Designing an antibody Fv against a Streptomyces peptidoglycan-binding protein

A glutamate near the end of the target's last helix is the landmark of this site. It offers a binder a charged carboxylate, a backbone carbonyl and a short aliphatic stem to lean against. The target is a peptidoglycan-binding protein from an unclassified Streptomyces, possibly a single domain of it, and the binder is an antibody Fv. Every structure and every change in binding described here is computed, not measured.

Target sequence: MLSVGSRGPDVVDLQQRLQGIGLYTGAADGYFDVSLQTALRRYQTARNIPQEDGAYGPLTRVVLTAETG

Starting design: VH: QVQLVESGGGVVQPGRSLRLSCAASGFTLSKYSMHWVRQAPGKGLEWVAVIYSGIDVKYYTDSVKGRFTISRDNSKNTLYLQMNTLRAEDTAVYYCARRMKRKGRLYTHAMGVWGKGTTVTVSS VL: DIQMTQSPSSLSASVGDRVTITCRASQSVFKLLNWYQQKPGKAPKLLIYAASSLQSGVPSRFSGSGSGTDFTLTISSLQPEDFATYYCQQEFYYPLTFGGGTKVEIK

Computed backbone of the complex, before any changes:
């Protein structure tokens, strides 16, 4: 599970997928900040995933990777 | 020759069930998100359901939740819509549609391939 | 649910005219808006995806613009084969929703 403060290549992957949808406009720099969290919450609301609110967990990962695969 | 062909429409009484089929040719159906869209006589388009590629993630419009089930059979390269407890307002032409191919880093759910439609009439 | 309001509901224009159709979402859908063409008795056909990207095989006289809540489909020089109904469709929020359609008639 990734959240604000997480770093590394998994964060880069998340950033790039949300950029591809058009929800994240920041850099894919591997740093999970509040702007990434905001984009992630918007995605989760649109997909009815309230359980992971602002965190990148297994439910969000399954749906997002299926859409961006 | 990417093609989608719907079948299984007909005239049925309210409360009955019907299963629509959508046979895919020229591509592997399980590699794409697949949709059902309907159009009531003289009306606009209404999105009904989607099943995601490669996984069992599904979404439905509210008026069909609990009554309709989208599914696929990969061995037959065929999409289904099981319609239970049919109502008069379900009367429509039903289209199956495929998500377009990926374009670089741009991800979209736009429906790039459509079938000809099959007509469902629910009347007493 | 996201309401998609198209304007106008119908229009009549001459060959060669510039035609503009608008679509308004009840809340932001970012750039996740598509345009479809449907001719009488036929299935819809994708024209524009992601607000402004032209689908392969669609004539360059079609263009799309907008983001957020306000979107426009433009036909720069109307042709006889452009007689059809046009639908916008947002793809961000479930249920996916279409606009009510704009019927274009050619004199």
């Amino acid at each position: 599970m990734l959240s604000v403060g997480s770093r590394g290549p998994d964060v880069v992957d998340l950033q790039q997928r949300l950029q591809g949808i058009g929800l994240y406009t920041g850099a894919a720099d591997g740093y999970f900040d509040v702007s990434l969290q905001t984009a992630l919450r918007r995605y989760q609301t649109a997909r009815n995933i309230p359980q992971e609110d602002g965190a990148y967990g297994p439910l969000t990962r399954v749906v997002l990777t299926a859409e961006t695969g | 020759q990417v093609q989608l062909v719907e079948s299984g429409g007909g005239v049925v009484q309210p409360g009955r069930s019907l299963r629509l089929s959508c046979a895919a040719s020229g591509f592997t159906l399980s590699k794409y998100s697949m949709h059902w869209v309907r159009q009531a006589p003289g009306k606009g388009l209404e999105w009904v359901a989607v099943i995601y590629s490669g996984i069992d993630v599904k979404y439905y419009t509210d008026s069909v939740k609990g009554r309709f089930t989208i599914s696929r059979d990969n061995s037959k390269n065929t999409l289904y819509l099981q319609m239970n407890t049919l109502r008069a307002e379900d009367t429509a032409v039903y289209y199956c549609a495929r998500r377009m191919k990926r374009k670089g880093r741009l991800y979209t759910h736009a429906m790039g391939v459509w079938g000809k439609g099959t007509t469902v009439t629910v009347s007493s | 649910d996201i309401q998609m309001t198209q304007s106008p509901s119908s229009l009549s224009a001459s060959v060669g005219d510039r035609v503009t159709i608008t679509c308004r979402a009840s809340q932001s859908v970012f750039k996740l808006l598509n345009w479809y063409q449907q001719k009488p008795g036929k299935a819809p056909k994708l024209l524009i995806y992601a607000a402004s990207s032209l689908q392969s095989g669609v004539p360059s006289r079609f263009s799309g613009s907008g983001s957020g809540t306000d979107f426009t489909l433009t036909i720069s020089s109307l042709q006889p084969e452009d007689f059809a109904t046009y639908y916008c469709q947002q793809e961000f929020y479930y249920p996916l929703t279409f606009g009510g359609g704009t019927k274009v008639e050619i004199k």

Numbering runs sequentially along each chain and follows no antibody scheme. The glutamate is target E67. In the starting model, VH Y52 hydrogen-bonds to it, VH R99 bonds to its backbone, and VH H109 rests against it. VH I55 and V57 cover target V62, V63 and A66 on the same helix, while VH Y107 bridges target G20 and T68. VH Y59 meets target R47, and VL F30, F92, Y93 and Y94 spread over target L23, R42, A46 and R47. Each round tests a mutation on the current lead, which at first is this starting design.

Round 1 tries VH R102->K in CDR-H3, and predicted binding is essentially unchanged. The arginine only grazes target T68 and G69, and lysine keeps the charge but makes no lasting contact. There seems to be little here to lose, and the arginine stays.

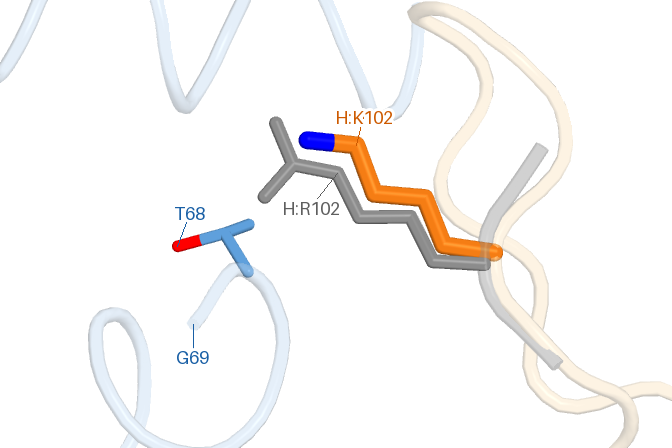
VH R102->K beside target T68 and G69, with the old side chain in gray, the new one in orange and target residues in blue. Dashes in these pictures mark polar contacts in a single prediction; the discussion ignores those that don't recur across predictions.

Round 2 reverses a charge in CDR-L3 with VL E91->R, and the design ranks about the same. The glutamate hardly reaches target R47. Arginine forms a salt bridge with target E67, but also brings its positive charge close to that of R47. Elsewhere, VH Y52 and S53 gain hydrogen bonds, VH R99 and Y107 lose bonds to the target backbone, and VH V57 loses its packing. Gains and costs plausibly cancel, and the mutation is not kept.

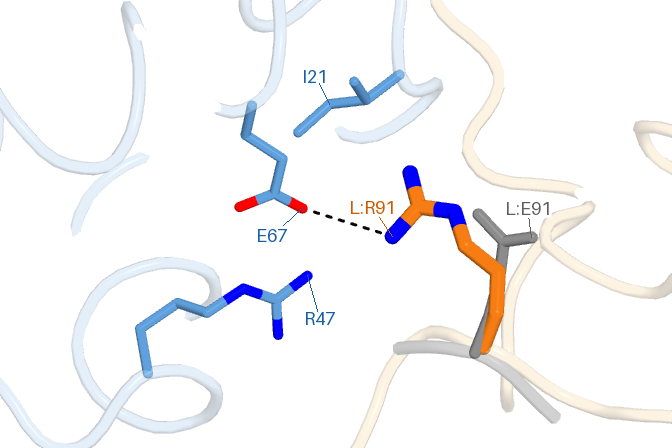
VL E91->R with target I21, R47 and E67.

In round 3, VH Y107->E in CDR-H3 reduces predicted binding. The tyrosine lies against target G20 and T68, makes a backbone-to-backbone hydrogen bond with G20, and bonds to the backbone of T68. Glutamate holds none of these contacts, which suggests that even the main-chain bond depends on a side chain that seats the loop. The tyrosine is retained.

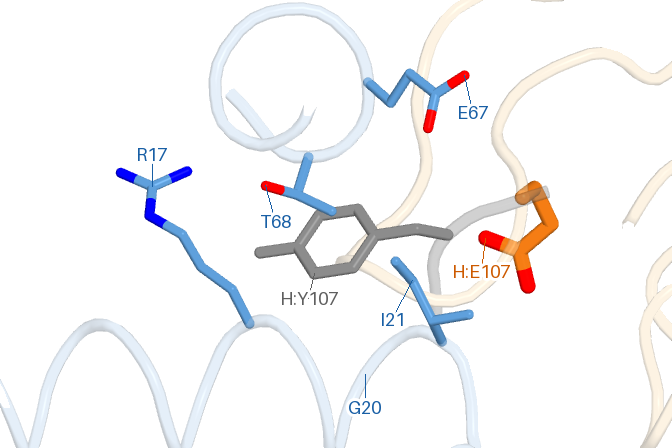
VH Y107->E among target R17, G20, I21, E67 and T68.

Round 4 tests VH R102->L, with no appreciable change in predicted binding. A glancing contact with target T68 and G69 gives way to an equally faint one with target E67. Leucine apparently finds no surface to bury itself against, and it is not adopted.

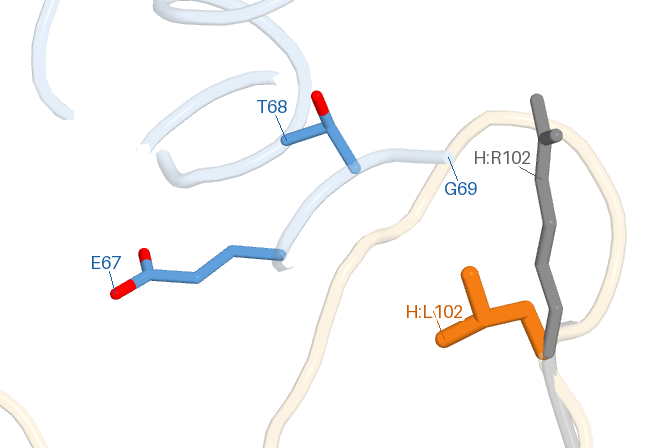
VH R102->L near target E67, T68 and G69.

With VH R102->E in round 5, the modelled interaction stays about as strong. Glutamate merely brushes target G69. Positive, hydrophobic and negative side chains all rank alike here, as one would expect at the edge of an interface. The starting design remains the current lead.

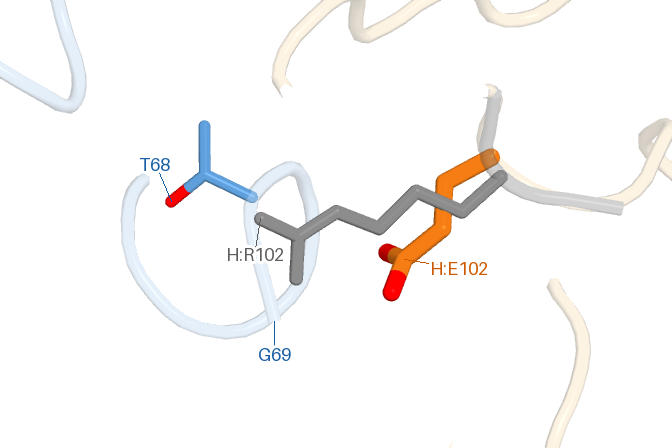
VH R102->E beside target T68 and G69.

Round 6 makes VL L32->H in CDR-L1, and predicted binding is improved. Leucine scarcely meets target I21, whereas histidine packs against it and hydrogen-bonds to its backbone. A compact ring with polar nitrogens can serve both a hydrophobic side chain and the peptide group beside it, which probably explains the gain. This design becomes the current lead.

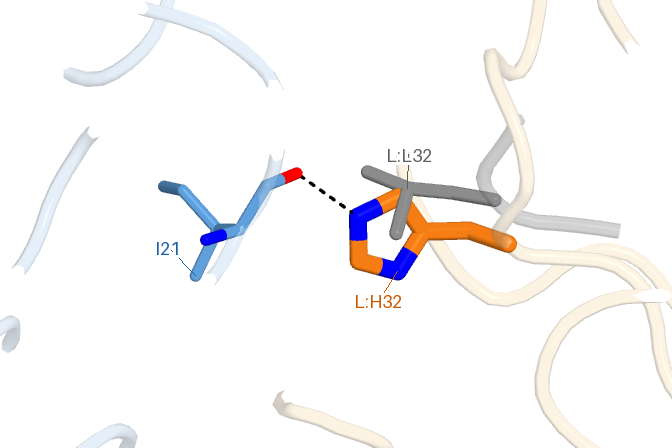
VL L32->H next to target I21.

Round 7 introduces VH M100->Q in CDR-H3, and the design ranks better. Neither methionine nor the more polar glutamine is in steady contact with the target. VH Y52 gains packing against target A66, so the effect may be indirect, but the contacts do not establish a cause. The mutation is carried forward alongside VL H32.

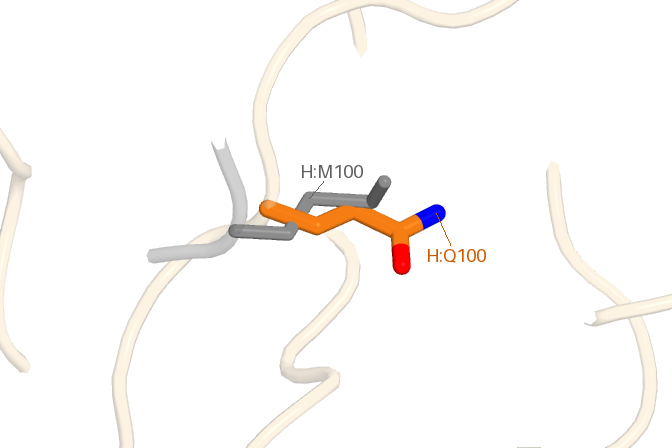
VH M100->Q, with no target residue near enough to be drawn.

In round 8, VH Y107->N makes the modelled interaction much weaker. Asparagine still touches target T68, but the packing against target G20 and the hydrogen bonds to the G20 and T68 backbones disappear. Like glutamate, it seems unable to span this surface as a ring does. The current lead keeps its tyrosine.

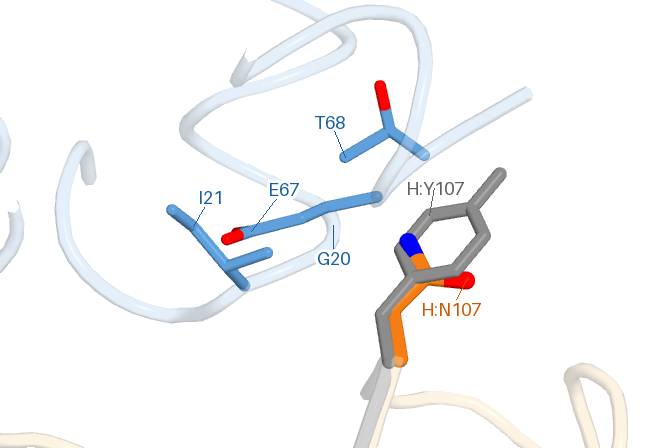
VH Y107->N with target G20, I21, E67 and T68.

Round 9, VH S53->G in CDR-H2, leaves predicted binding about where it is. Serine and glycine each make only marginal contact with target A66, so the hydroxyl appears to contribute little. The serine stays.

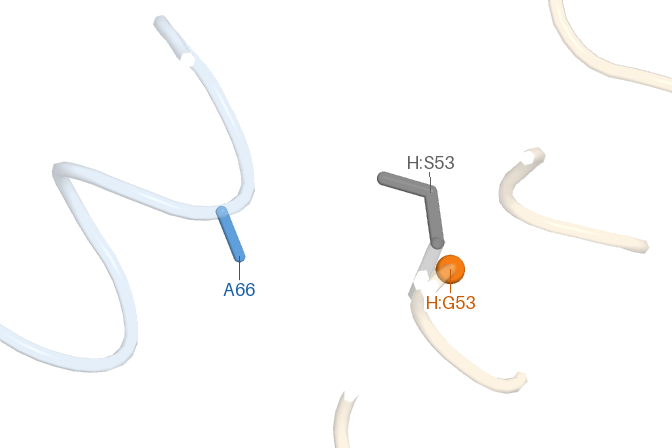
VH S53->G near target A66.

Round 10 brings VH S33->F in CDR-H1, and the design is predicted to bind more tightly. Serine has no stable contact with the target, while phenylalanine reaches target A66 and E67 and packs against them. The ring likely fills an empty space over the helix, where the small alanine allows a close approach. VH F33 joins VH Q100 and VL H32 in the current lead.

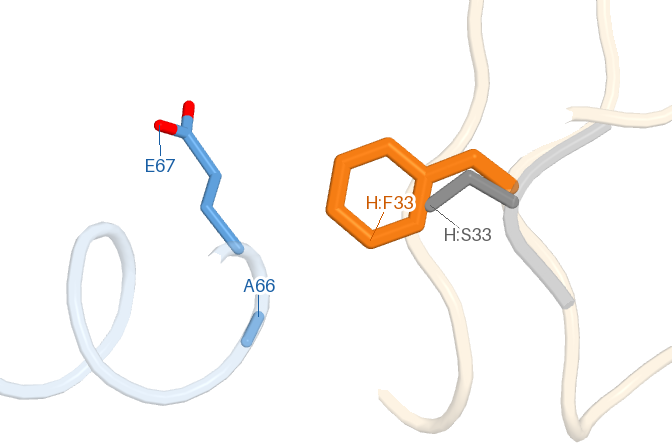
VH S33->F beside target A66 and E67.

In round 11, VH V57->A in CDR-H2 ranks worse. In the current lead the valine only skims target V62 and V63, and alanine loses even that. In addition, VH Y52 no longer packs against target V63, nor VH Y59 against target R47. The branched valine may matter mainly as a support for these tyrosines, and it is retained.

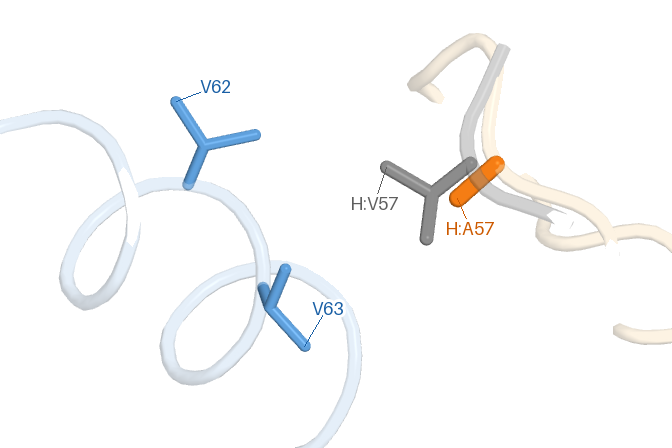
VH V57->A with target V62 and V63.

Round 12 tests VL H32->G, and predicted binding is greatly reduced. With no side chain, the position loses its packing against target I21 and its hydrogen bond to that residue's backbone. Glycine may also loosen the loop. The result supports the reading of round 6, and histidine stays.

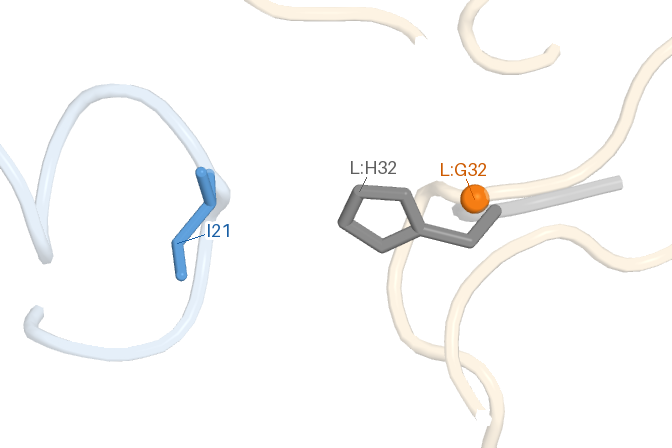
VL H32->G next to target I21.

Round 13 enlarges a ring with VH F33->W, and the design ranks far worse. Tryptophan keeps the packing against target A66 and E67 and adds a hydrogen bond to the A66 backbone, while VH H109 gains a bond to E67. However, VH Y52 loses its hydrogen bond to target E67 and its packing against target V63 and E67. The larger ring probably displaces this tyrosine, so phenylalanine is kept. New contacts have to be weighed against what the neighbours give up.

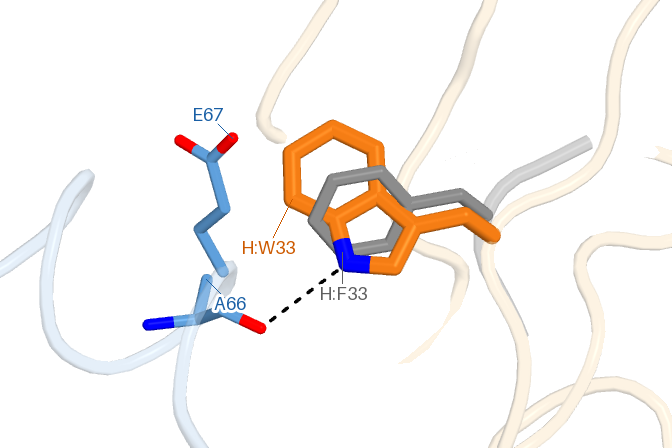
VH F33->W beside target A66 and E67.

With VH Y59->L in CDR-H2, the design in round 14 is predicted to bind much more weakly. Tyrosine lies along target R47 and hydrogen-bonds to its backbone. Leucine, shorter and without a hydroxyl, makes no steady contact, and VH Y52 also slips off target V63. Reach, ring and polar tip may all matter, though this mutation cannot separate them. It is discarded.

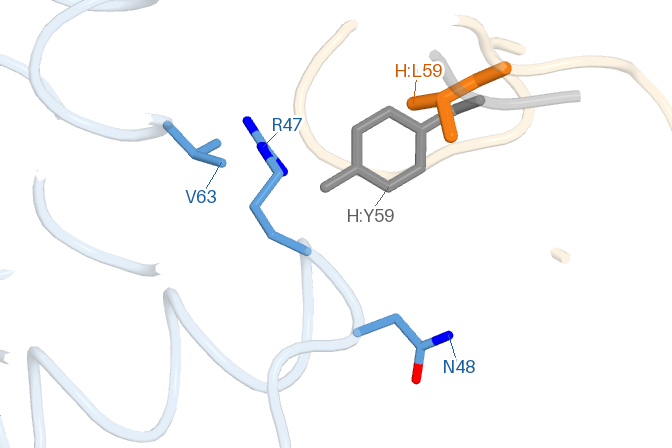
VH Y59->L with target R47, N48 and V63.

Round 15 tries VH Y107->H, and predicted binding is about unchanged. Histidine preserves the packing against target G20 and T68 and the main-chain bond with G20, losing only the bond to the T68 backbone. Taken with the glutamate and asparagine results, this suggests that the flat ring matters more than the hydroxyl. With no gain, the current lead stands.

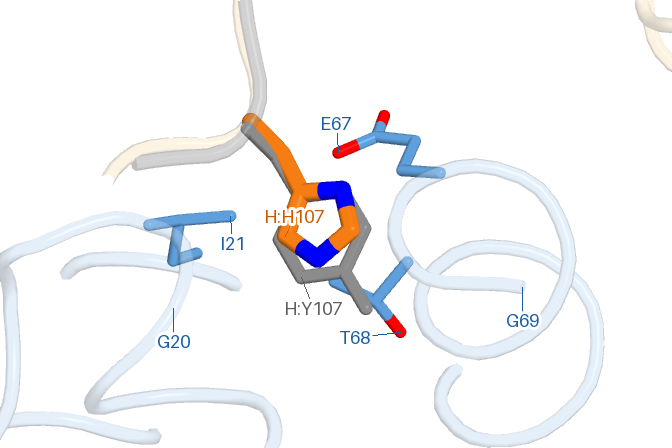
VH Y107->H among target G20, I21, E67, T68 and G69.

In round 16, VL H32->W sharply weakens the modelled interaction. Tryptophan reproduces the packing and backbone hydrogen bond at target I21, and VL F30 gains packing against target R42. Yet VH Y107 loses its hydrogen bonds to the backbones of target G20 and T68. Since G20 and I21 are adjacent in the target, extra bulk from VL plausibly disturbs the VH loop next door. Histidine is retained.

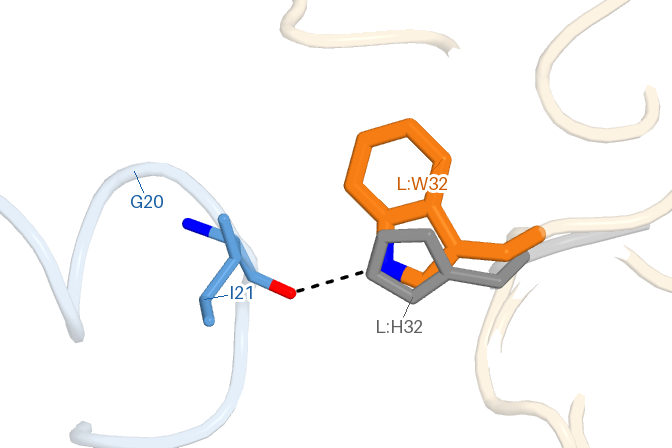
VL H32->W with target G20 and I21.

Round 17 makes VL Y94->E in CDR-L3, and predicted binding falls steeply. Tyrosine packs against target R47. Glutamate forms no salt bridge with that arginine, and the position instead makes a main-chain hydrogen bond with target A46. VH Y107 again loses its bonds to the target G20 and T68 backbones, hinting at a wider shift in the complex. The arginine seems better served here by an aromatic face than by an opposite charge, and the mutation is dropped.

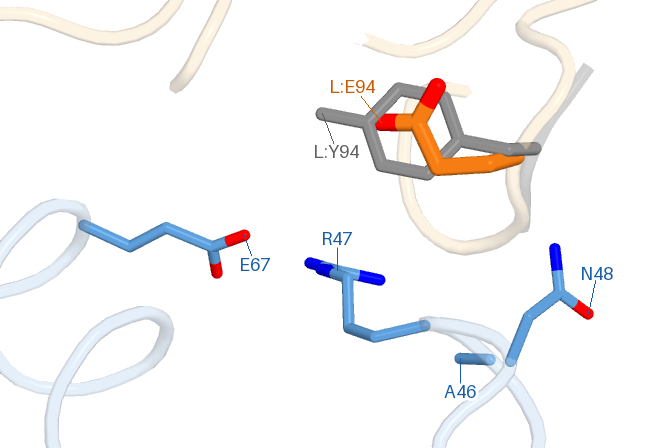
VL Y94->E among target A46, R47, N48 and E67.

The best design overall is the one from round 10, carrying VL L32->H, VH M100->Q and VH S33->F. It ranks far better than the start, and its interface is predicted with confidence.

Final design: VH: QVQLVESGGGVVQPGRSLRLSCAASGFTLSKYFMHWVRQAPGKGLEWVAVIYSGIDVKYYTDSVKGRFTISRDNSKNTLYLQMNTLRAEDTAVYYCARRQKRKGRLYTHAMGVWGKGTTVTVSS VL: DIQMTQSPSSLSASVGDRVTITCRASQSVFKHLNWYQQKPGKAPKLLIYAASSLQSGVPSRFSGSGSGTDFTLTISSLQPEDFATYYCQQEFYYPLTFGGGTKVEIK

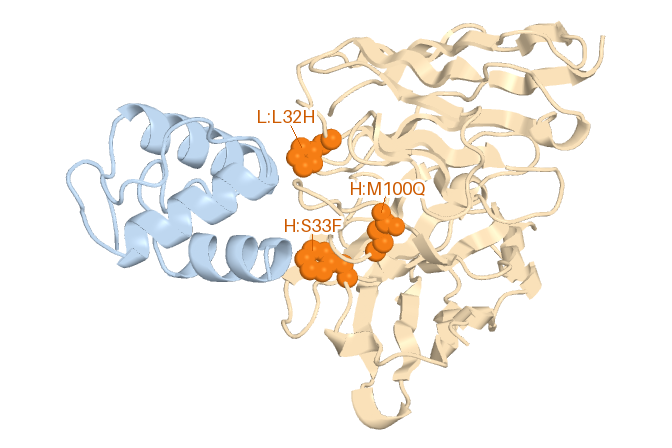
The whole final complex, with the target in pale blue, the binder in pale orange and the side chains that differ from the start as orange spheres.

Against this target, the predictions favor rings of the right size, often paired with hydrogen bonds to the target backbone. The helix bearing target V63, A66 and E67 is served by phenylalanine at VH 33 and tyrosine at VH 52, with VH R99 and H109 also engaging E67. Target G20 and T68 call for a ring at VH 107, either tyrosine or histidine, and target I21 is best met by histidine at VL 32. Around target L23, A46 and R47, the models favor keeping the tyrosines at VH 59 and VL 94, beside the untested aromatics VL F30, F92 and Y93. Valine at VH 57 and glutamine at VH 100 are preferred despite little or no direct contact, whereas VH 53 and VH 102 tolerate the substitutions tried.

The predictions disfavor trading the contact rings for small, aliphatic or acidic side chains. They also disfavor tryptophan at VH 33 or VL 32, where the extra bulk appears to cost nearby tyrosines their contacts. None of the charge changes tried improves predicted binding, so the models point toward filling gaps with snugly fitting side chains while leaving VH Y52 and Y107 seated.